# Nanobody design against an HTH marR-type domain-containing protein

The target is an HTH marR-type domain-containing protein from the Terrabacteria group.

Target sequence: MMLEEEMLRSYINMSANIKENRLLSDLSFNEIMVMNLIVEEEMSFKELQNRLNILKSQLNRIINDLKNKSLIETYIPLDDKRKLMIKKGSNIALYFKEHEKMLKLMSLVKKELGENDFKKLIELLNKTTSVIKGVEND

Starting nanobody, numbered sequentially along the chain: QVQLQESGGGLVQAGGSLRLSCAASGNVSSIRYTGWYRQAPGKEREFVAGIYGGRTFYADSVKGRFTISRDNAKNTVYLQMNSLKPEDTAVYYCAAFSSGDLDVYWGQGTQVTVSS

Backbone model:
């Protein structure tokens, strides 16, 4: 098996198991990513879509689900009816609770790998992301 | 189990200040989140301010007027409320969870009344 195929399989497996290992999670990974982007400052739908690099229909489903959980609110500015804004809602503690579950999972991974290997993994993942971003501009 | 007790509520004139306290007791080994919420008559409970992992967060309606802080030695979180408005009138609740137990615990609430 080619190393490229092994890498792709490893990435897919890790991603799938992170989602499953969040154990009875109330939030999907994409929902957590949206909350992470807007928790400090509100953001437009268009900006969120660009930052997440996902389909409009996917983001619509995520926004609707987050609204149903009271994690976000949406509004249209009085001066710009084409602009949908997304801001944090009253149930923000649910996001922090889910974030803490992910931190506990990463802490277990760090304990098993050891701190040096965990730091190297972070470094290599960041380098890989940078390469991928460079290709997307072509 | 974690138990939370709010205090510091009362009656104050618009433009005044109050400081709320949320004292935690019981199994408080590692509280990760403490937040303040409020509920006005006929309205749903809403987020006011929170501390998570040393970061502070505020509802837009209170940003710049309210400050949340923590005293780890006393296991107490404070909400300093300045420039109070009649719209701030509500029962204020604190809520928390710890890294060891992710269930959310609530206090019984303290009344804040801002008269014009």
């Amino acid at each position: 098996m080619m190393l490229e195929e092994e890498m792709l399989r490893s990435y897919i497996n890790m991603s799938a198991n992170i989602k499953e290992n969040r154990l009875l999670s109330d939030l999907s990974f994409n929902e957590i990513m949206v909350m992470n982007l807007i928790v400090e400052e509100e953001m437009s739908f268009k900006e969120l879509q660009n930052r997440l690099n996902i389909l409009k229909s996917q983001l619509n489903r995520i926004i609707n689900d987050l609204k149903n959980k009271s994690l976000i609110e949406t509004y249209i500015p009085l001066d710009d009816k084409r602009k949908l804004m997304i801001k944090k809602g009253s149930n923000i503690a649910l996001y922090f609770k889910e974030h803490e579950k992910m931190l506990k999972l990463m802490s277990l991974v760090k304990k098993e790998l050891g701190e040096n290997d965990f730091k190297k993994l972070i470094e290599l993942l960041n380098k890989t992301t940078s390469v991928i971003k460079g290709v997307e501009n072509d | 189990q974690v138990q939370l007790q709010e205090s510091g509520g009362g009656l104050v004139q618009a433009g005044g200040s109050l400081r709320l306290s949320c004292a935690a007791s019981g199994n408080v080994s590692s509280i990760r989140y403490t937040g303040w919420y409020r509920q006005a008559p006929g309205k749903e409970r809403e987020f006011v301010a929170g501390i998570y992992g040393g970061r502070t967060f505020y509802a837009d309606s209170v940003k710049g007027r309210f400050t949340i802080s923590r005293d780890n030695a006393k296991n107490t979180v404070y909400l300093q409320m300045n420039s109070l408005k009649p719209e701030d009138t509500a029962v204020y609740y604190c809520a928390a969870f710890s890294s060891g137990d992710l269930d959310v615990y609530w206090g019984q609430g303290t009344q804040v009344t801002v008269s014009s």

All structures and shifts in binding described here come from computation, not experiment.

## Contacts around target Phe96 and Glu100

Trial 1 changes the binder's tyrosine 33 to leucine and serine 99 to threonine. Tyr33, in CDR1, rests against target Ala93 and Phe96, while Ser99, in CDR3, makes a backbone hydrogen bond with target Lys104. It seems from the prediction that this variant binds far less strongly than the starting design, which remains the running best. No reliable pose emerges. Leucine may cover Phe96 less well than a ring does, but the two changes cannot be separated.

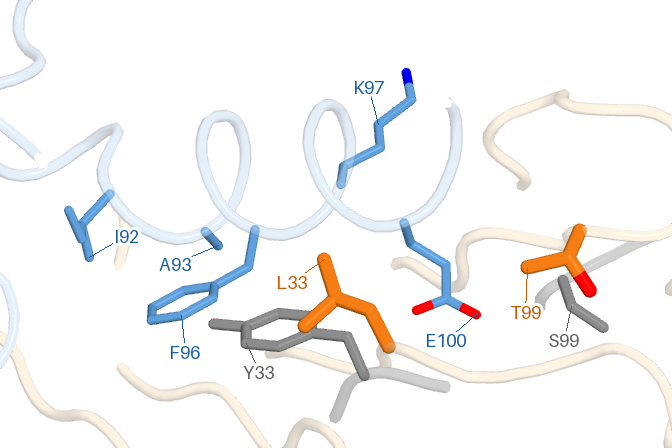
Tyrosine 33 to leucine and serine 99 to threonine near target Ala93, Phe96 and Glu100, with old side chains gray, new ones orange and target residues blue. These views use one predicted model apiece and draw its polar contacts as dashes; the text follows the consensus of the predictions, so the two can differ.

Trial 2 changes tyrosine 33 to lysine and, in CDR2, phenylalanine 57 to leucine. Both original rings touch target Phe96, and Phe57 also meets target Val39. Predicted binding is sharply down against the running best. The model cannot place the variant with confidence, plausibly because two aromatic contacts are removed and a charge arrives beside a nonpolar patch.

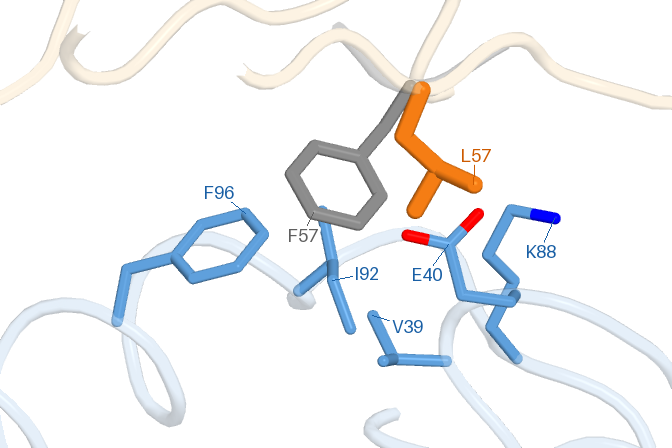
Phenylalanine 57 to leucine, overlaid on the earlier pose, near target Val39 and Phe96.

Trial 3 changes tyrosine 52 to isoleucine, phenylalanine 97 to methionine and leucine 102 to tyrosine. Tyr52, in CDR2, lies against target Phe96 and His99 and hydrogen-bonds to His99 and Glu100. In CDR3, Phe97 touches target Phe96, Lys97 and Glu100, and Leu102 touches target Glu100 and Lys101. With these changes, the binder is expected to fall far short of the running best. Its pose is again unresolved, perhaps because two rings leave the center of the interface.

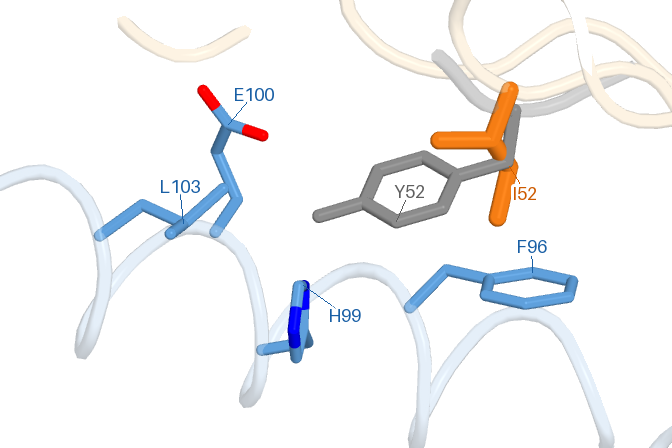
Tyrosine 52 to isoleucine, overlaid on the earlier pose, near target Phe96, His99 and Glu100.

Trial 4 changes glycine 53 to arginine in CDR2 and glycine 100 to aspartate in CDR3. Gly53 has no lasting contact, and Gly100 only grazes target Lys104. Predicted affinity stands far above that of the running best, and both changes are carried forward. Arg53 forms a salt bridge with target Glu100 and lies against target Leu103, whereas Asp100 finds no stable partner. Binder Arg32 loses its own bridge to Glu100, Tyr52 loses its bond to that residue's backbone, and binder Asp60 gains a bridge to target Lys87. Arginine, with a charged tip on a long nonpolar stem, suits an acid next to a leucine and is the likelier contributor, though it is not tested alone.

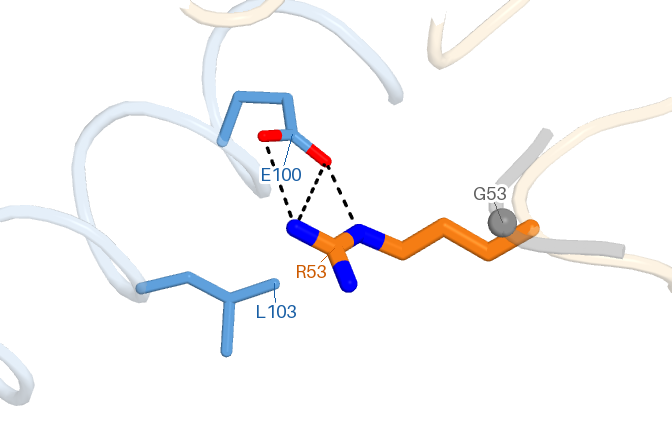
Glycine 53 to arginine beside target Glu100 and Leu103.

Trial 5 changes tyrosine 52 to leucine and phenylalanine 97 to tyrosine. Both original residues touch target Phe96 and Glu100. The variant appears, by computation, to bind much more weakly than the running best. It has no dependable pose. Leucine may fill position 52 poorly, or the added hydroxyl may not fit at 97.

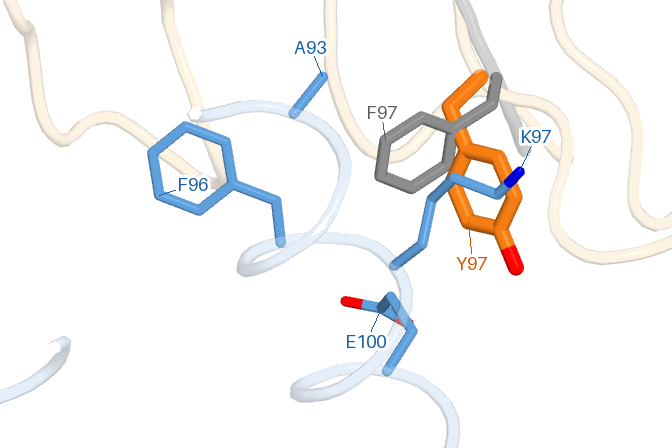
Phenylalanine 97 to tyrosine, overlaid on the earlier pose, near target Phe96, Lys97 and Glu100.

## CDR2 and its neighbors

Trial 6 changes phenylalanine 57 to tyrosine and, in CDR3, valine 104 to isoleucine. Phe57 now lies against target Val39, Glu40 and Phe96, and Val104 just brushes target Lys97. Predicted binding is up against the running best, so both changes are kept. Tyr57 retains the ring's contacts, reaches target Lys88 and hydrogen-bonds to Glu40, while Ile104 makes no persistent contact at this stage. A ring with a polar tip probably suits this boundary between nonpolar and charged residues, although the gain belongs to the pair.

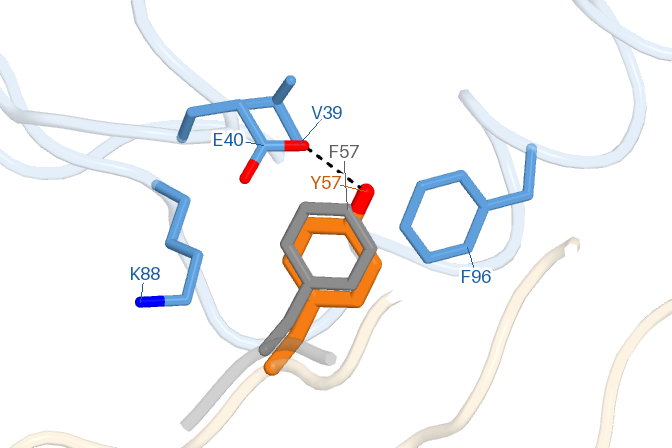
Phenylalanine 57 to tyrosine among target Val39, Glu40, Lys88 and Phe96.

Trial 7 changes arginine 32 to histidine, tyrosine 52 to leucine and arginine 53 to histidine. All three original residues meet target Glu100: Arg32 from CDR1 by packing, Tyr52 by packing and a hydrogen bond, and Arg53 by a salt bridge. So altered, the binder is predicted to underperform the running best by a wide margin. His32 still touches Glu100, but His53 offers only a hydrogen bond. Leu52 touches target His99 and Leu103 but no longer Phe96, and Tyr57 loses its bond to target Glu40. Giving up both the bridge and the ring at 52 probably accounts for much of the drop.

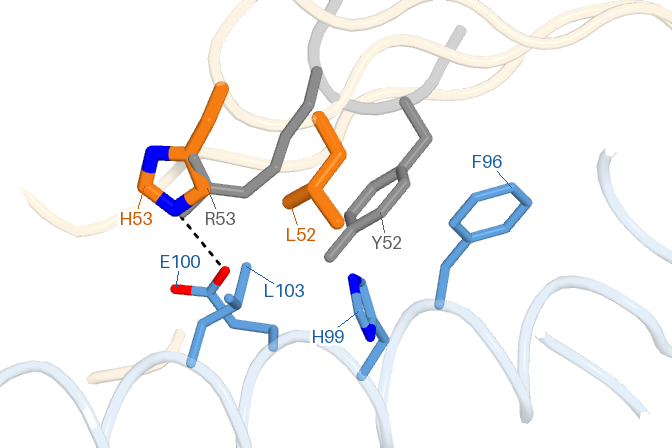
Tyrosine 52 to leucine and arginine 53 to histidine near target Phe96, His99, Glu100 and Leu103.

Trial 8 changes arginine 32 to lysine, tyrosine 52 to phenylalanine and phenylalanine 97 to tyrosine. All three original residues touch target Glu100, and both rings also touch target Phe96. Computed affinity lies well below that of the running best. Lys32 stays against Glu100. Phe52 lacks the tyrosine's hydrogen bonds but keeps its packing and adds target Leu103. Tyr97 no longer reaches Phe96, and Tyr57 parts from target Glu40. The lost contact with Phe96 is one possible cause among several.

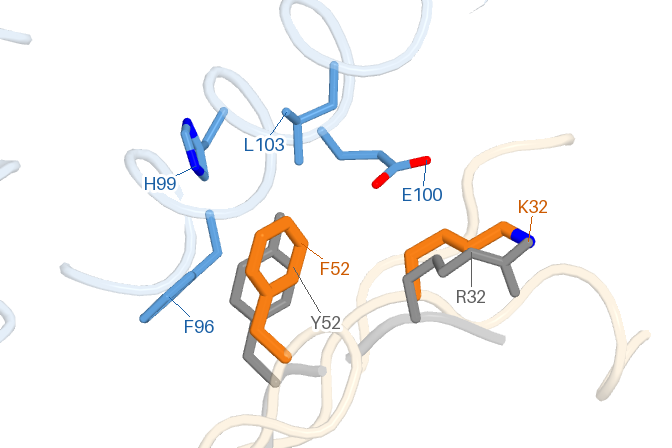
Tyrosine 52 to phenylalanine and arginine 32 to lysine near target Phe96, His99, Glu100 and Leu103.

Trial 9 changes tyrosine 52 to arginine, tyrosine 57 to phenylalanine and phenylalanine 97 to tyrosine. These three rings all contact target Phe96, and Tyr57 also bonds to target Glu40. The model suggests that the variant binds far less strongly than the running best, and it settles on no trustworthy pose. Despite the nearby acid of target Glu100, arginine may be a poor substitute for a ring at 52, though the other changes could also be responsible.

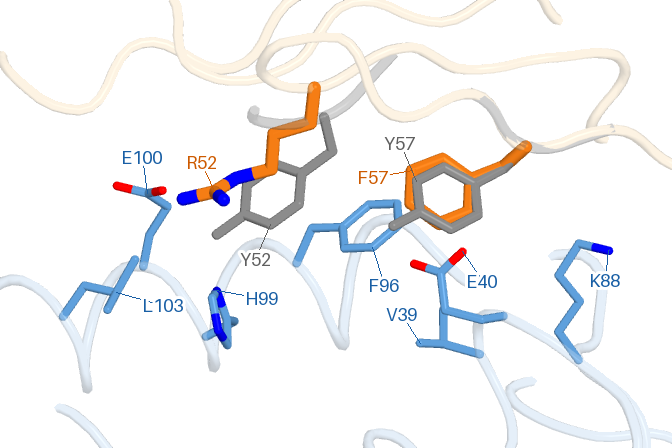
Tyrosine 52 to arginine and tyrosine 57 to phenylalanine, overlaid on the earlier pose, near target Glu40, Phe96 and Glu100.

Trial 10 changes tyrosine 52 to asparagine and arginine 53 to leucine. Together the original residues cover target Phe96, His99, Glu100 and Leu103. Expected binding is steeply down against the running best. No convincing pose is found, probably because asparagine supplies little packing surface and leucine cannot pair with the charge of Glu100.

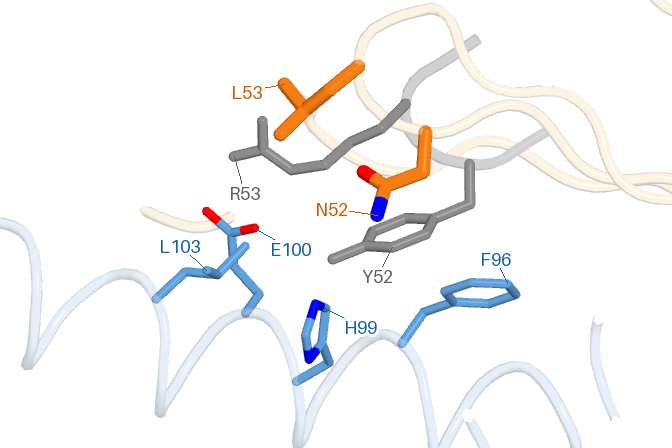
Tyrosine 52 to asparagine and arginine 53 to leucine near target Phe96, Glu100 and Leu103.

Trial 11 changes arginine 32 to alanine, tyrosine 52 to phenylalanine and leucine 102 to glutamate. Arg32 touches target Glu100, and Tyr52 hydrogen-bonds to target His99 and Glu100. Leu102 rests on target Lys101 and makes a backbone hydrogen bond with target Lys97. As long as these changes are included together, the binder is predicted to outbind the running best, and all three are carried forward.

Ala32 still touches Glu100, Phe52 spans target Phe96, His99, Glu100 and Leu103, and Glu102 only skims target Leu23 and Lys97. In the binder's framework, Tyr37 reaches target Ile92, Glu46 bridges to target Lys87, and Phe47 trades target Ser90 for Lys88. Tyr57 loses its contact with target Glu40. The hydrogen bonds from 52 and 57 thus appear dispensable here. Since trial 8 also contains Phe52, the opposite outcomes point to the differences at positions 32, 97 or 102.

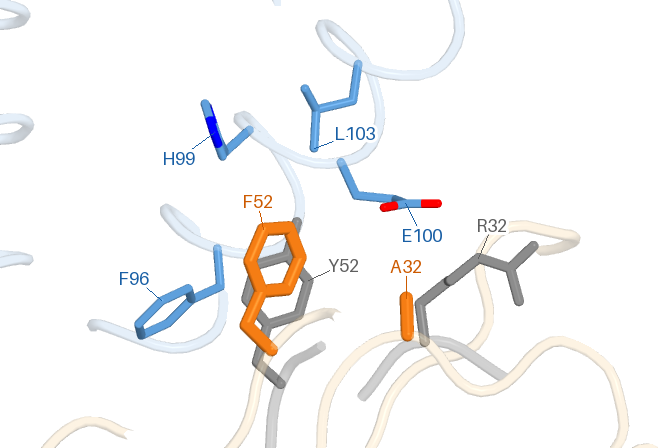
Tyrosine 52 to phenylalanine and arginine 32 to alanine near target Phe96, His99, Glu100 and Leu103.

## CDR3 along the target helix

Trial 12 changes valine 28 to isoleucine, isoleucine 31 to leucine and glutamate 102 back to leucine. The two CDR1 residues make no regular contact, and Glu102 lightly touches target Leu23 and Lys97. Modelled affinity stands below that of the running best. Ile28 and Leu31 remain without partners. Leu102 lies against target Lys97, Glu100 and Lys101 and makes a backbone hydrogen bond with Lys97. Binder Asp101 loses its backbone bond with that lysine, as does binder Asp60 with target Glu42. The added packing does not explain the decline; an acid may simply suit this lysine-rich stretch better.

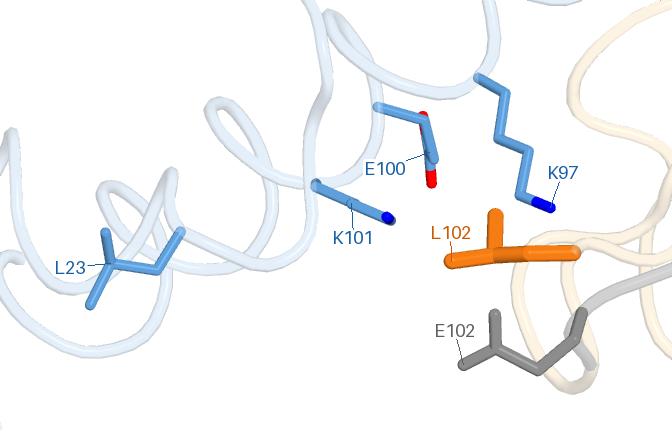
Glutamate 102 to leucine near target Lys97, Glu100 and Lys101.

Trial 13 changes arginine 55 to phenylalanine and phenylalanine 97 to valine. Arg55, in CDR2, forms a salt bridge with target Glu40, and Phe97 lies against target Phe96, Lys97 and Glu100. The variant seems, in the model, to bind less strongly than the running best. Phe55 finds no steady partner, and the shorter Val97 touches only target Ala93 and Lys97. Either the missing bridge or the reduced packing could explain the loss.

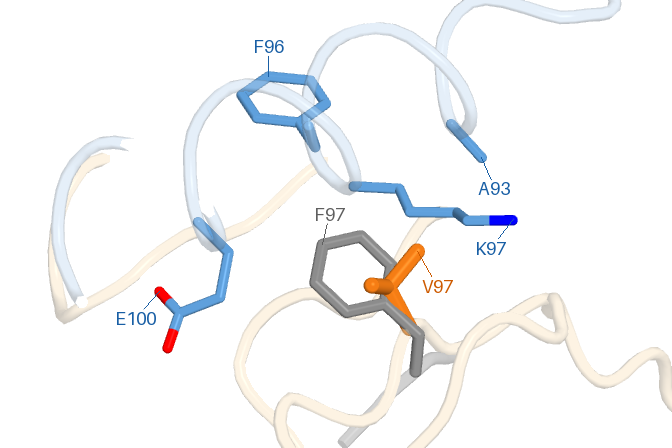
Phenylalanine 97 to valine near target Ala93, Phe96, Lys97 and Glu100.

Trial 14 changes arginine 53 to tyrosine and glutamate 102 to tyrosine. Arg53 bridges to target Glu100 and touches target Leu103, while Glu102 makes only glancing contacts. Predicted binding is down against the running best. Tyr53 touches and hydrogen-bonds to Glu100 but leaves Leu103, and Tyr102 lies along target Lys97, Glu100 and Lys101. Binder Glu46 loses its bridge to target Lys87, and the same two backbone bonds disappear as in trial 12. The new packing apparently does not repay these losses.

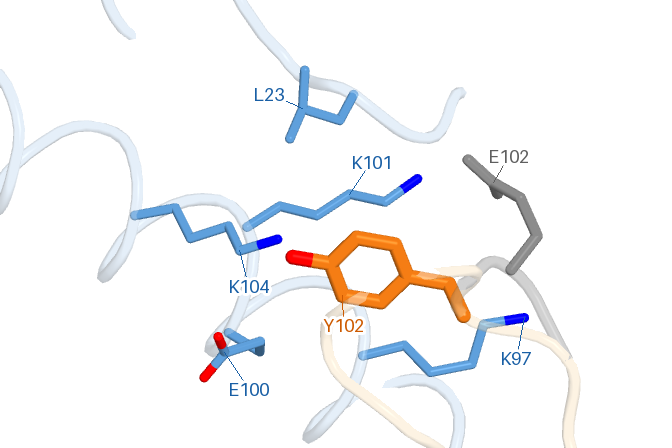
Glutamate 102 to tyrosine near target Lys97, Glu100 and Lys101.

Trial 15 changes tyrosine 33 to valine and phenylalanine 97 to glutamate. Both rings rest on target Phe96, with Tyr33 also touching target Ala93 and Phe97 touching target Lys97 and Glu100. With this pair included, the binder is expected to trail the running best by a long way. Its placement is uncertain. Phe96 would lose two ring partners, and the new acid may be repelled by Glu100.

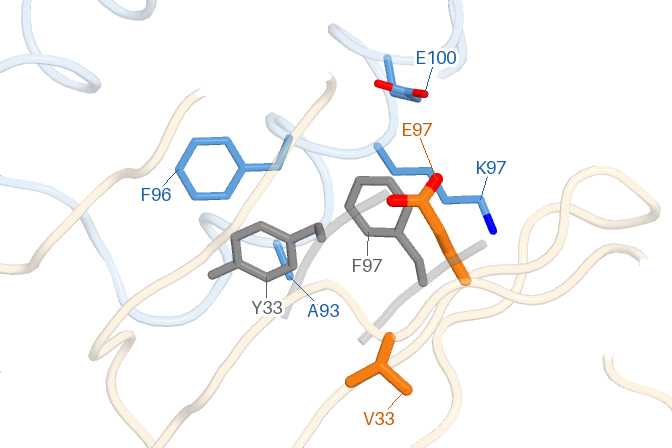
Phenylalanine 97 to glutamate and tyrosine 33 to valine near target Ala93, Phe96, Lys97 and Glu100.

## The interface as a whole

The best design overall comes from trial 11. It has a confidently modelled interface and is predicted to bind far more strongly than the start, from which it differs by Ala32, Phe52, Arg53, Tyr57, Asp100, Glu102 and Ile104.

Final sequence: QVQLQESGGGLVQAGGSLRLSCAASGNVSSIAYTGWYRQAPGKEREFVAGIFRGRTYYADSVKGRFTISRDNAKNTVYLQMNSLKPEDTAVYYCAAFSSDDEDIYWGQGTQVTVSS

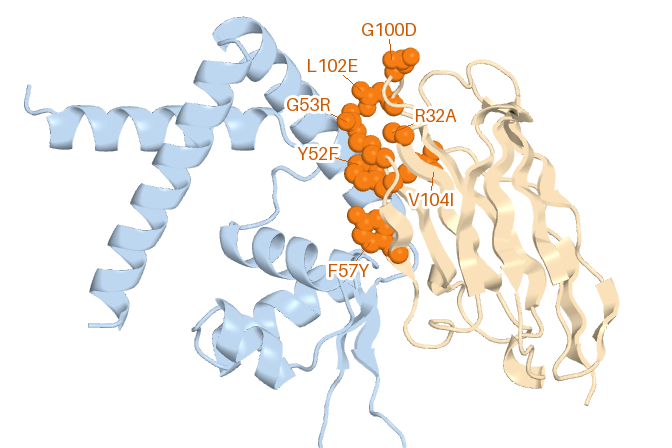
The whole final complex, with the target pale blue, the binder pale orange and side chains that differ from the start shown as orange spheres.

The predictions favor a cluster of aromatic rings around target Phe96, supplied by binder Tyr33, Phe52, Tyr57 and Phe97. Position 52 accepts tyrosine or phenylalanine, and its ring seems to matter more than its hydroxyl. Beside this cluster, they favor Arg53 paired with target Glu100 and resting on Leu103, and Arg55 paired with target Glu40. Framework Tyr37 and Phe47 cover target Ile92, and Glu46 pairs with target Lys87. Position 32 can be small, and glutamate fares well at 102 despite making little contact.

Because every trial combines changes, the cautions are inferences. The predictions argue against nonaromatic residues at 33, 52 and 97, an added hydroxyl at 97, replacing the arginines at 53 and 55, and exchanging the acid at 102 for a bulky neutral side chain.